Edits to a minibinder for a bacterial HNH endonuclease

Target, a bacterial HNH endonuclease: MPADRFTPEASDADLNREKGRARELRQSTWWKRRIAGGVCHYCGRRVGPKALTADHVVPLIRGGKSVRGNMVPACKDCNSKKQSLLPWEWDASLRGLGRRADD

Starting binder: NNMTPEEIEREIKIAKVQIKIAEAISDIILKLMYIVEKEIKENPSPELKKKQRELAELFMEVGEVLVDIQEGKLDLRELQ

Backbone model:
Amino acid sequence: MPADRFTPEASDADLNREKGRARELRQSTWWKRRIAGGVCHYCGRRVGPKALTADHVVPLIRGGKSVRGNMVPACKDCNSKKQSLLPWEWDASLRGLGRRADD
Amino acid sequence: NNMTPEEIEREIKIAKVQIKIAEAISDIILKLMYIVEKEIKENPSPELKKKQRELAELFMEVGEVLVDIQEGKLDLRELQ
Repeated sequence: MPADRFTPEASDADLNREKGRARELRQSTWWKRRIAGGVCHYCGRRVGPKALTADHVVPLIRGGKSVRGNMVPACKDCNSKKQSLLPWEWDASLRGLGRRADD
Repeated sequence: NNMTPEEIEREIKIAKVQIKIAEAISDIILKLMYIVEKEIKENPSPELKKKQRELAELFMEVGEVLVDIQEGKLDLRELQ
């Protein structure tokens, strides 16, 4: 398969496949341990495990994959603001809000 | 498991350093992706898009290694 074929960063079939893989990872013991602290990866706020969503650091529409190394817990606020932005685009937005991700 | 407590402690210390290194590399890769994205927005090209894809792949590969090291560290702590 050509690695540099120009299409949208991910096709609909690719997105569906990766969403399915994300669902599988969210059921894993790895993910359950990852969210147990209840802390959002981006803002550091403790919102509790049930309030955390799985966020792709490199978004699926940008070619990201549903692998453990690309999935972090995010609160609803950070997830909504980040959506398909890359982390550095979004990190600059957080600095504009006056909050550091590592606080 | 035949490791001594001293050997377990040493391996945990090594894992902690490896985690710090992998985290730093992950941060560097994300910053490089930001720079490349800005270049794509100004001067799009297939070469820049290929570079961005390669950086994204590297980020995810480093991330997988980081998780493996973290999981291995947890396994070692259970032996203590």

All structures and changes in binding described here are computed, not measured.

1. K31I/Y34G/V67L is made on the starting binder, the first template. K31 and Y34, in helix 1, have no steady target contact; V67, in helix 2, rests against target W30 and R68. Predicted association is disfavored relative to the template. L67 keeps both partners and I31 meets target W88, but the binder shifts and its E71 loses target W30 and R33, a possible cause.

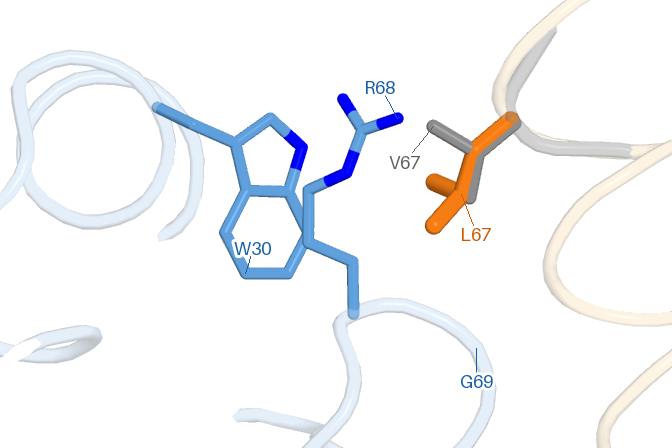
V67L near target W30 and R68, the old binder overlaid on the new pose (old side chain gray, new orange, target blue). Here and below, any dashes link polar atoms that lie close in one sampled model; some don't hold up in repeat predictions, and the text doesn't count them.

2. L30K/Y34R/K49H replaces L30, which touches target V57, and two residues without steady contacts. The modelled hold on the target is looser. The binder's R34 forms a salt bridge with target D91 in a shifted pose, but K30 leaves V57, probably sacrificing useful hydrophobic packing.

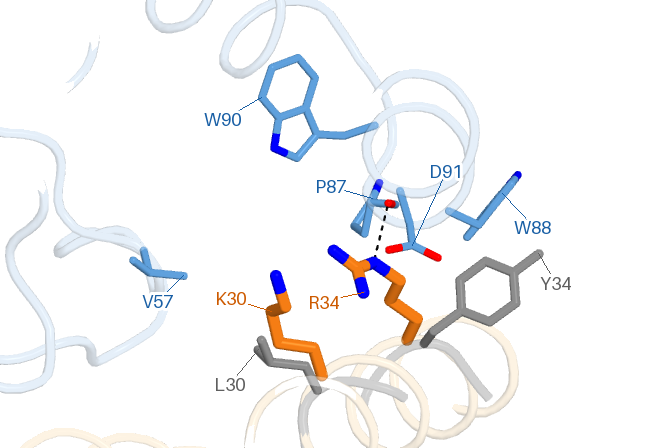
Y34R and L30K with target V57, P87, W88 and D91.

3. K49N/E64R/V67I alters the unengaged K49, the packing residue V67 and E64, which pairs with target R68 and hydrogen-bonds to the R68 and G69 backbone. The expected effect on affinity is strongly detrimental. I67 keeps valine's partners, but R64 only grazes target G69. Arginine likely suits neither the nearby positive charge nor backbone groups that favor an acceptor.

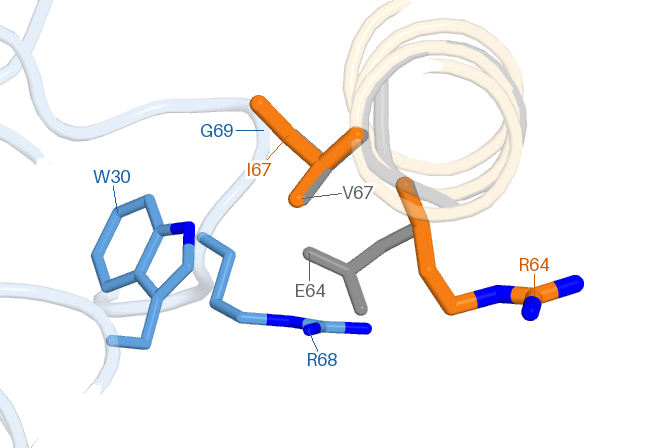
V67I and E64R near target W30, R68 and G69, the old binder overlaid on the new pose.

4. R53Y/V67E/E71K changes the unengaged R53, V67 beside target W30, and E71, which touches W30 and pairs with target R33. Predicted association is heavily disfavored. The complex cannot be modelled reliably, so new contacts are unknown, though lysine could repel R33.

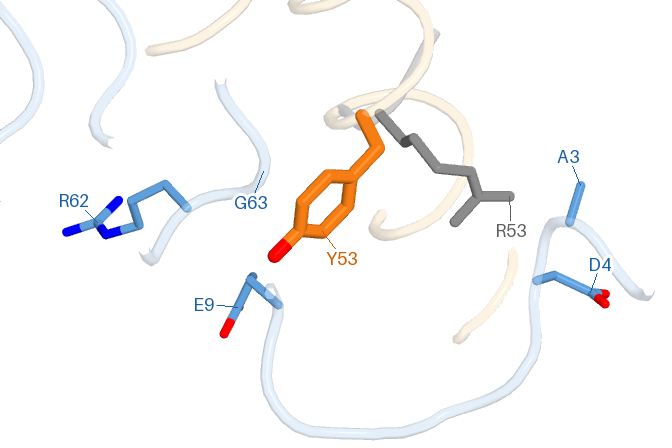
R53Y near target E9 and R62, the variant overlaid on the earlier pose.

5. M33V/E37W/F59M replaces M33 (against target V58), E37 (paired with target R62) and F59 (against target V57 and V58). The computed hold is much looser. The pose moves, W37 lies on target P87, and M59 retains only V57. Losing both the salt bridge and the packing on V58 probably contributes.

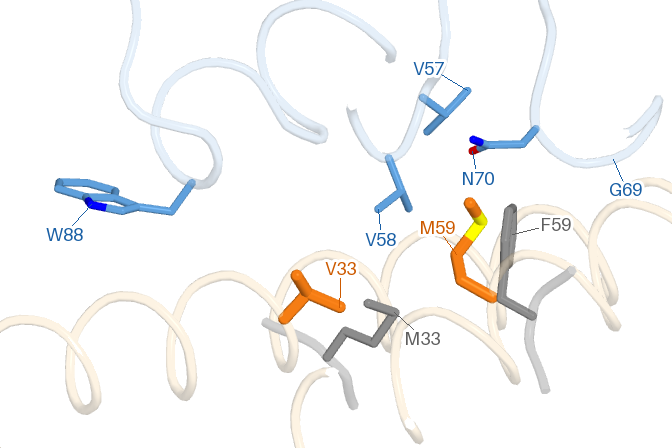
F59M and M33V with target V57 and V58.

6. M33Y/Y34K/V67L revisits M33 on target V58, the unengaged Y34, and V67 on target W30 and R68. The predicted effect on affinity is very unfavorable. Y33 and K34 meet target W88, L67 keeps its partners, and the binder's E71 leaves W30. The bulkier Y33 and L67 may push the binder out of position.

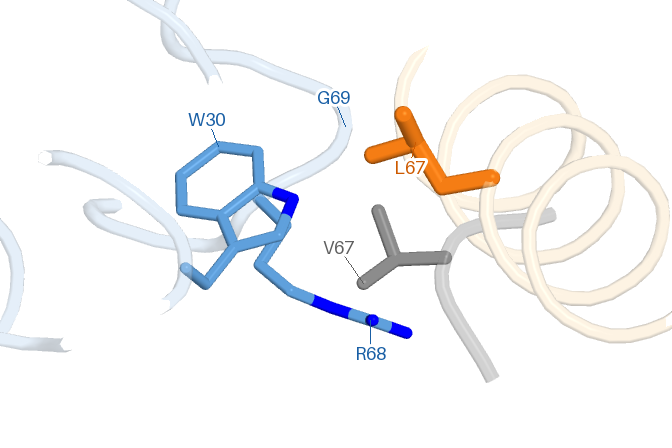
V67L with target W30, R68 and G69.

7. E37Q/K49L/E71Q changes the unengaged K49 and neutralizes the glutamates paired with target R62 and R33. Modelled association is strongly disfavored. The pose shifts and the glutamines only brush those arginines. Because glutamine is close to glutamate in shape, the missing charges are the likely cause.

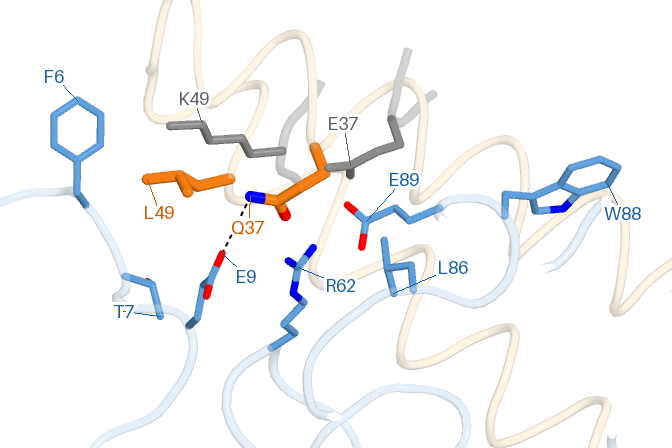
E37Q and K49L with target T7, R62 and L86.

8. Q52H/M60E/K73V, all in helix 2, changes two residues without steady contacts and M60, which lies on target loop residues G64, K65, V67 and N70. The predicted hold is tighter, and this variant becomes the template. E60 hydrogen-bonds to the target K65 backbone, H52 touches target R62, and V73 stays unengaged. The shifted pose also brings the binder's Y34 onto target P87 and D91, so the gain may be spread across both helices.

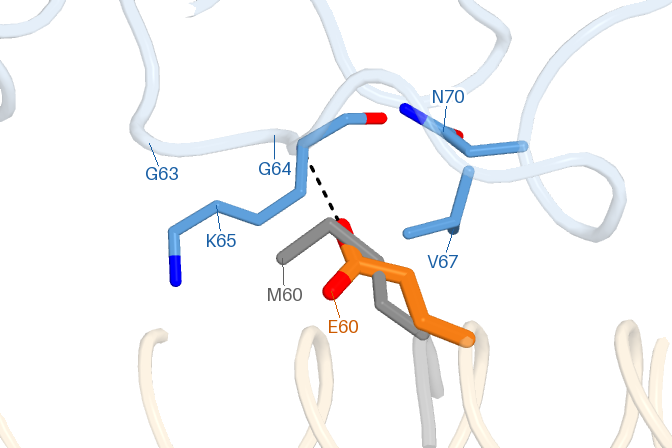
M60E with target G64, K65, V67 and N70.

9. H52K/E60M/L74Q alters H52 on target R62, E60 on the target's K65 loop and L74 on target R33. Little effect on affinity is expected, and the template stays. K52 pairs with target E9 and bonds to the R62 backbone, M60 regains its earlier packing, and Q74 still touches R33. Either glutamate is dispensable at position 60, or the new contacts offset its loss.

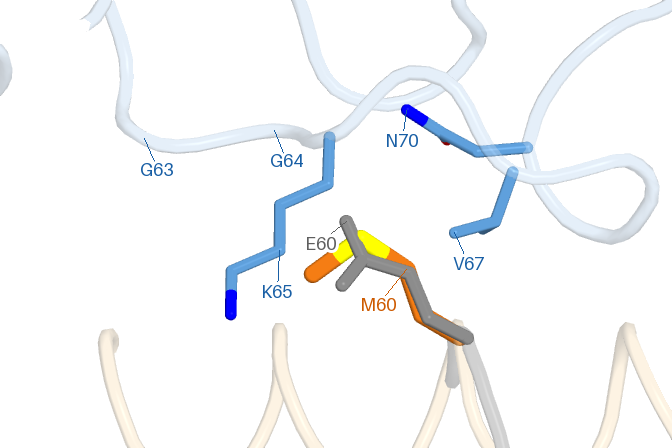
E60M with target G64, K65, V67 and N70.

10. S26M/A56I/Q70R changes one residue in helix 1 and two in helix 2, none steadily touching the target. Predicted association is favored over the template, and all three edits are kept. I56 packs against target V58 and G63, while M26 skims target G69 and R70 sits near the like-charged target R34. Added hydrophobic packing at 56 is the most plausible benefit, although it is not tested alone.

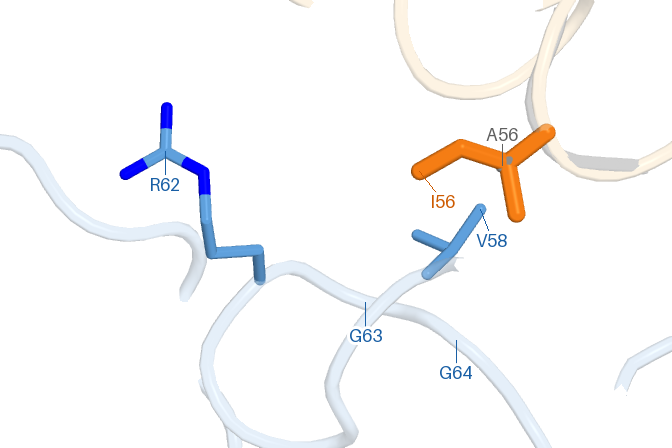
A56I with target V58, R62 and G63.

11. M33I/K41Y/V67A replaces M33 on target V58, K41 on target W88, and V67 on target W30 and R68. The modelled hold is tighter, making this the template. Y41 contacts target R5, F6 and W88, whereas I33 hardly reaches V58 and A67 keeps only R68. The aromatic ring's broader packing may outweigh those losses, or the smaller residue at 67 may itself fit better.

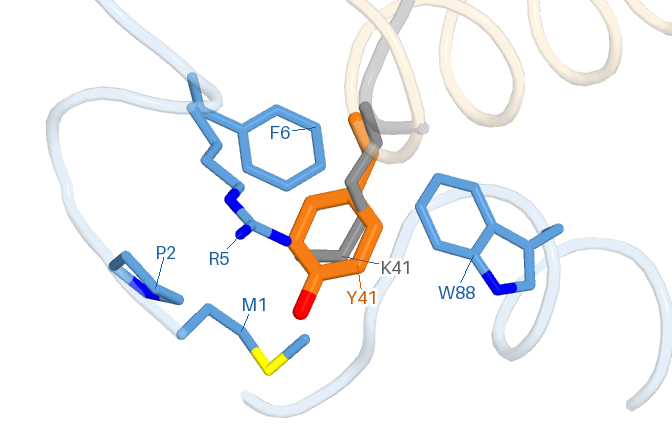
K41Y with target R5, F6 and W88.

12. E37D/I56L/F59A edits E37 (on target R62 and P87), I56 (on target V58 and G63) and F59 (on target V57 and V58). The computed effect on affinity is detrimental. D37 preserves the salt bridge and L56 the packing, but A59 loses contact and the binder's E60 releases target K65. Removing the phenyl ring probably leaves the target valines poorly covered.

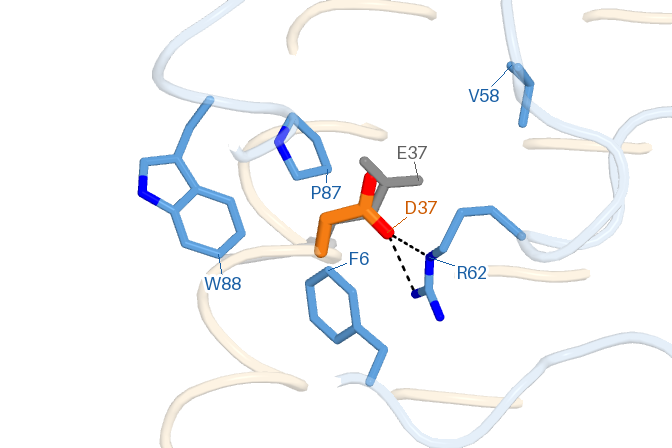
E37D with target R62, P87 and W88.

13. H52Q/E60R/E71A changes H52, now just brushing target R62; E60, bonded to the target K65 backbone; and E71, on target W30 and R33. Predicted association is markedly disfavored. Q52 remains marginal, R60 lies against K65 without the hydrogen bond, and A71 touches nothing steadily. Adding positive charge and removing acids likely suits this basic surface poorly.

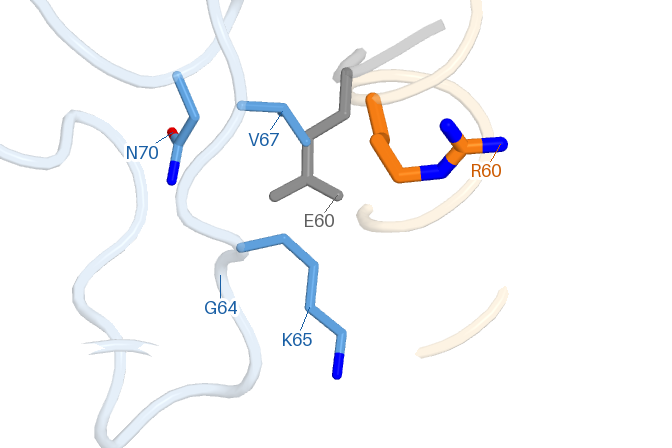
E60R with target K65, V67 and N70.

14. I33A/Y34E/I56L alters I33, marginally on target V58; Y34, on target P87 and D91; and I56, on target V58 and G63. The expected hold is far looser. A33 loses contact, L56 keeps its partners, and E34 places negative charge beside D91. Repulsion and the loss of tyrosine's broad surface may both contribute.

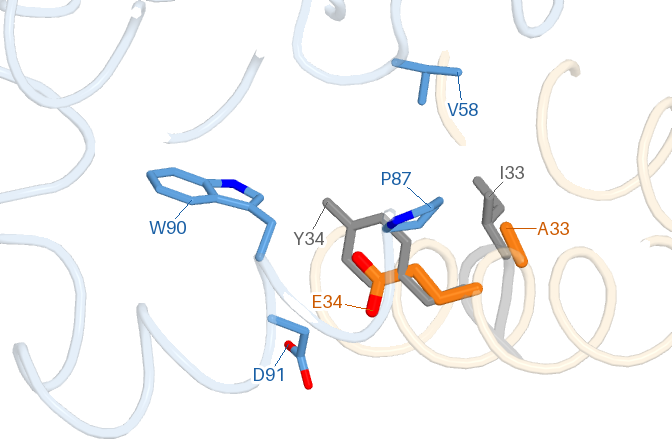
Y34E and I33A with target V58, P87 and D91.

15. Y41V/I56K/R70Y replaces Y41 on target R5, F6 and W88, I56 on target V58 and G63, and R70 near target R34. The predicted effect on affinity is strongly detrimental. V41 loses F6 and Y70 is unengaged, while K56 pairs with target E9 and bonds to the target R62 backbone. These polar gains apparently cannot replace the lost packing.

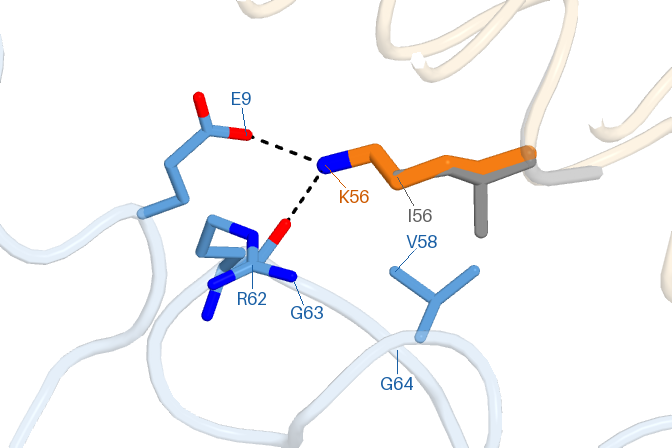
I56K with target E9, V58, R62 and G63.

16. Y41K/A67L/L74K changes Y41 on target R5, F6 and W88, A67 on target R68, and L74 on target R33. Computed association is strongly disfavored. K41 retains only W88, K74 brings like charge to R33, and L67 reaches target W30 as the binder's E71 loses W30 and its R33 salt bridge. E71 also leaves W30 in trials 1, 3 and 6, suggesting that larger residues at 67 crowd it out.

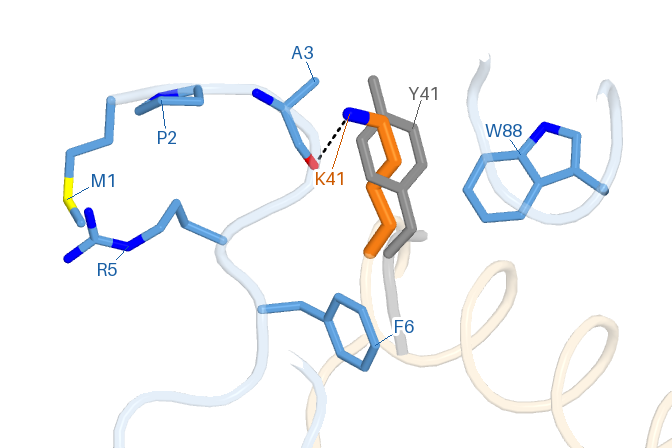
Y41K with target R5, F6 and W88.

17. L30A/I40F/E78T edits L30 on target V57, I40 just reaching target R5, and E78 paired with target R33. The modelled hold is looser. None of the new residues makes steady contact, so the lost packing, the lost salt bridge or both may be responsible.

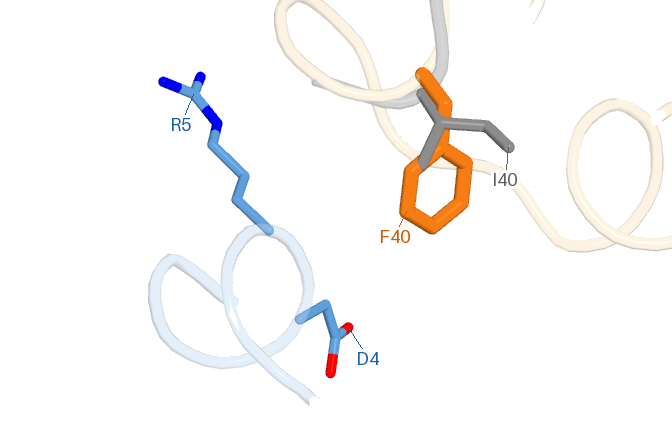
I40F near target D4 and R5.

18. Y34G/E64Y/L74I alters Y34 on target P87 and D91, E64 on target R68 and G69, and L74 on target R33. The expected effect on affinity is very unfavorable. I74 keeps R33 and Y64 hydrogen-bonds to R68, but the salt bridge and backbone bonds at 64 disappear. G34 gives up its packing and may also destabilize helix 1.

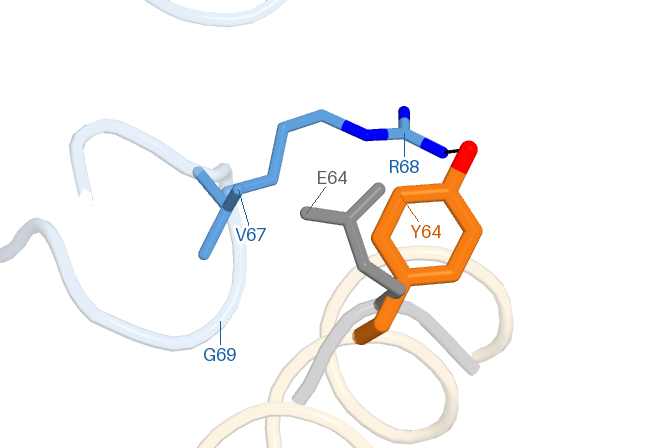
E64Y with target V67, R68 and G69.

19. F59L/E64F/E71L replaces F59 on target V57 and V58 and the glutamates paired with target R68 and R33. Predicted association is disfavored relative to the template. L59 makes only glancing contacts, F64 rests on R68, and L71 on target W30. Nonpolar contact seems an incomplete substitute for the salt bridges, though the contacts do not explain why the loss is smaller than in trials 13 and 18.

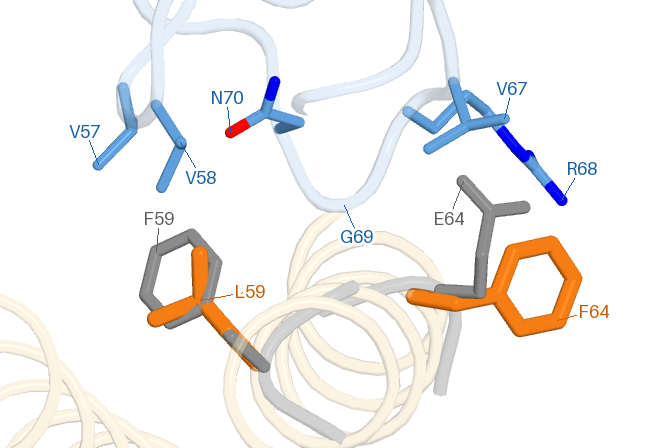
F59L and E64F with target V57, V58 and R68.

The best design is the variant from trial 11, carrying S26M/M33I/K41Y/Q52H/A56I/M60E/V67A/Q70R/K73V. It is predicted to bind far better than the starting binder, with a confidently modelled interface.

Final binder: NNMTPEEIEREIKIAKVQIKIAEAIMDIILKLIYIVEKEIYENPSPELKKKHRELIELFEEVGEVLADIREGVLDLRELQ

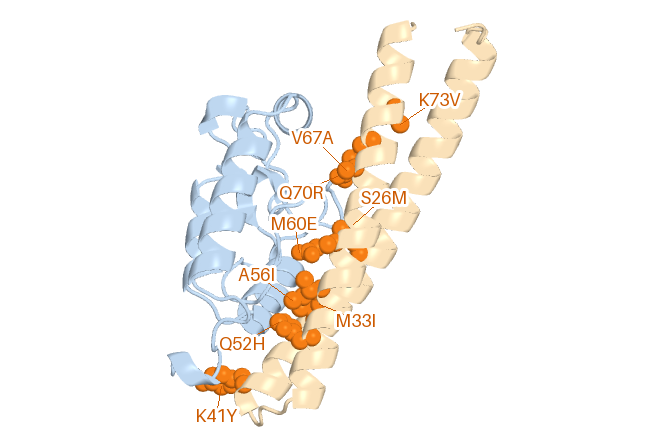
The final complex, with the target pale blue, the binder pale orange and side chains that differ from the start as orange spheres.

Because edits always come in groups, preferences at single positions are inferences. The predictions favor acidic binder residues facing the target's arginines: E37 at R62, E64 and D68 at R68, and E71, D75 and E78 at R33. E64 also accepts hydrogen bonds from the target backbone. Position 60 accommodates glutamate or, alongside other edits, methionine.

They also favor hydrophobic L30, I56 and F59 over the target's V57 and V58, with tyrosine at binder position 34 against target P87 and D91 and at 41 against target R5, F6 and W88. Binder position 67 appears best kept small.

The predictions argue against neutralizing the glutamates at 37, 64 and 71, placing positive charge at 60, 64, 71 or 74, putting an acid beside target D91, enlarging residue 67, and shrinking the side chains that cover the target's valines and aromatic rings.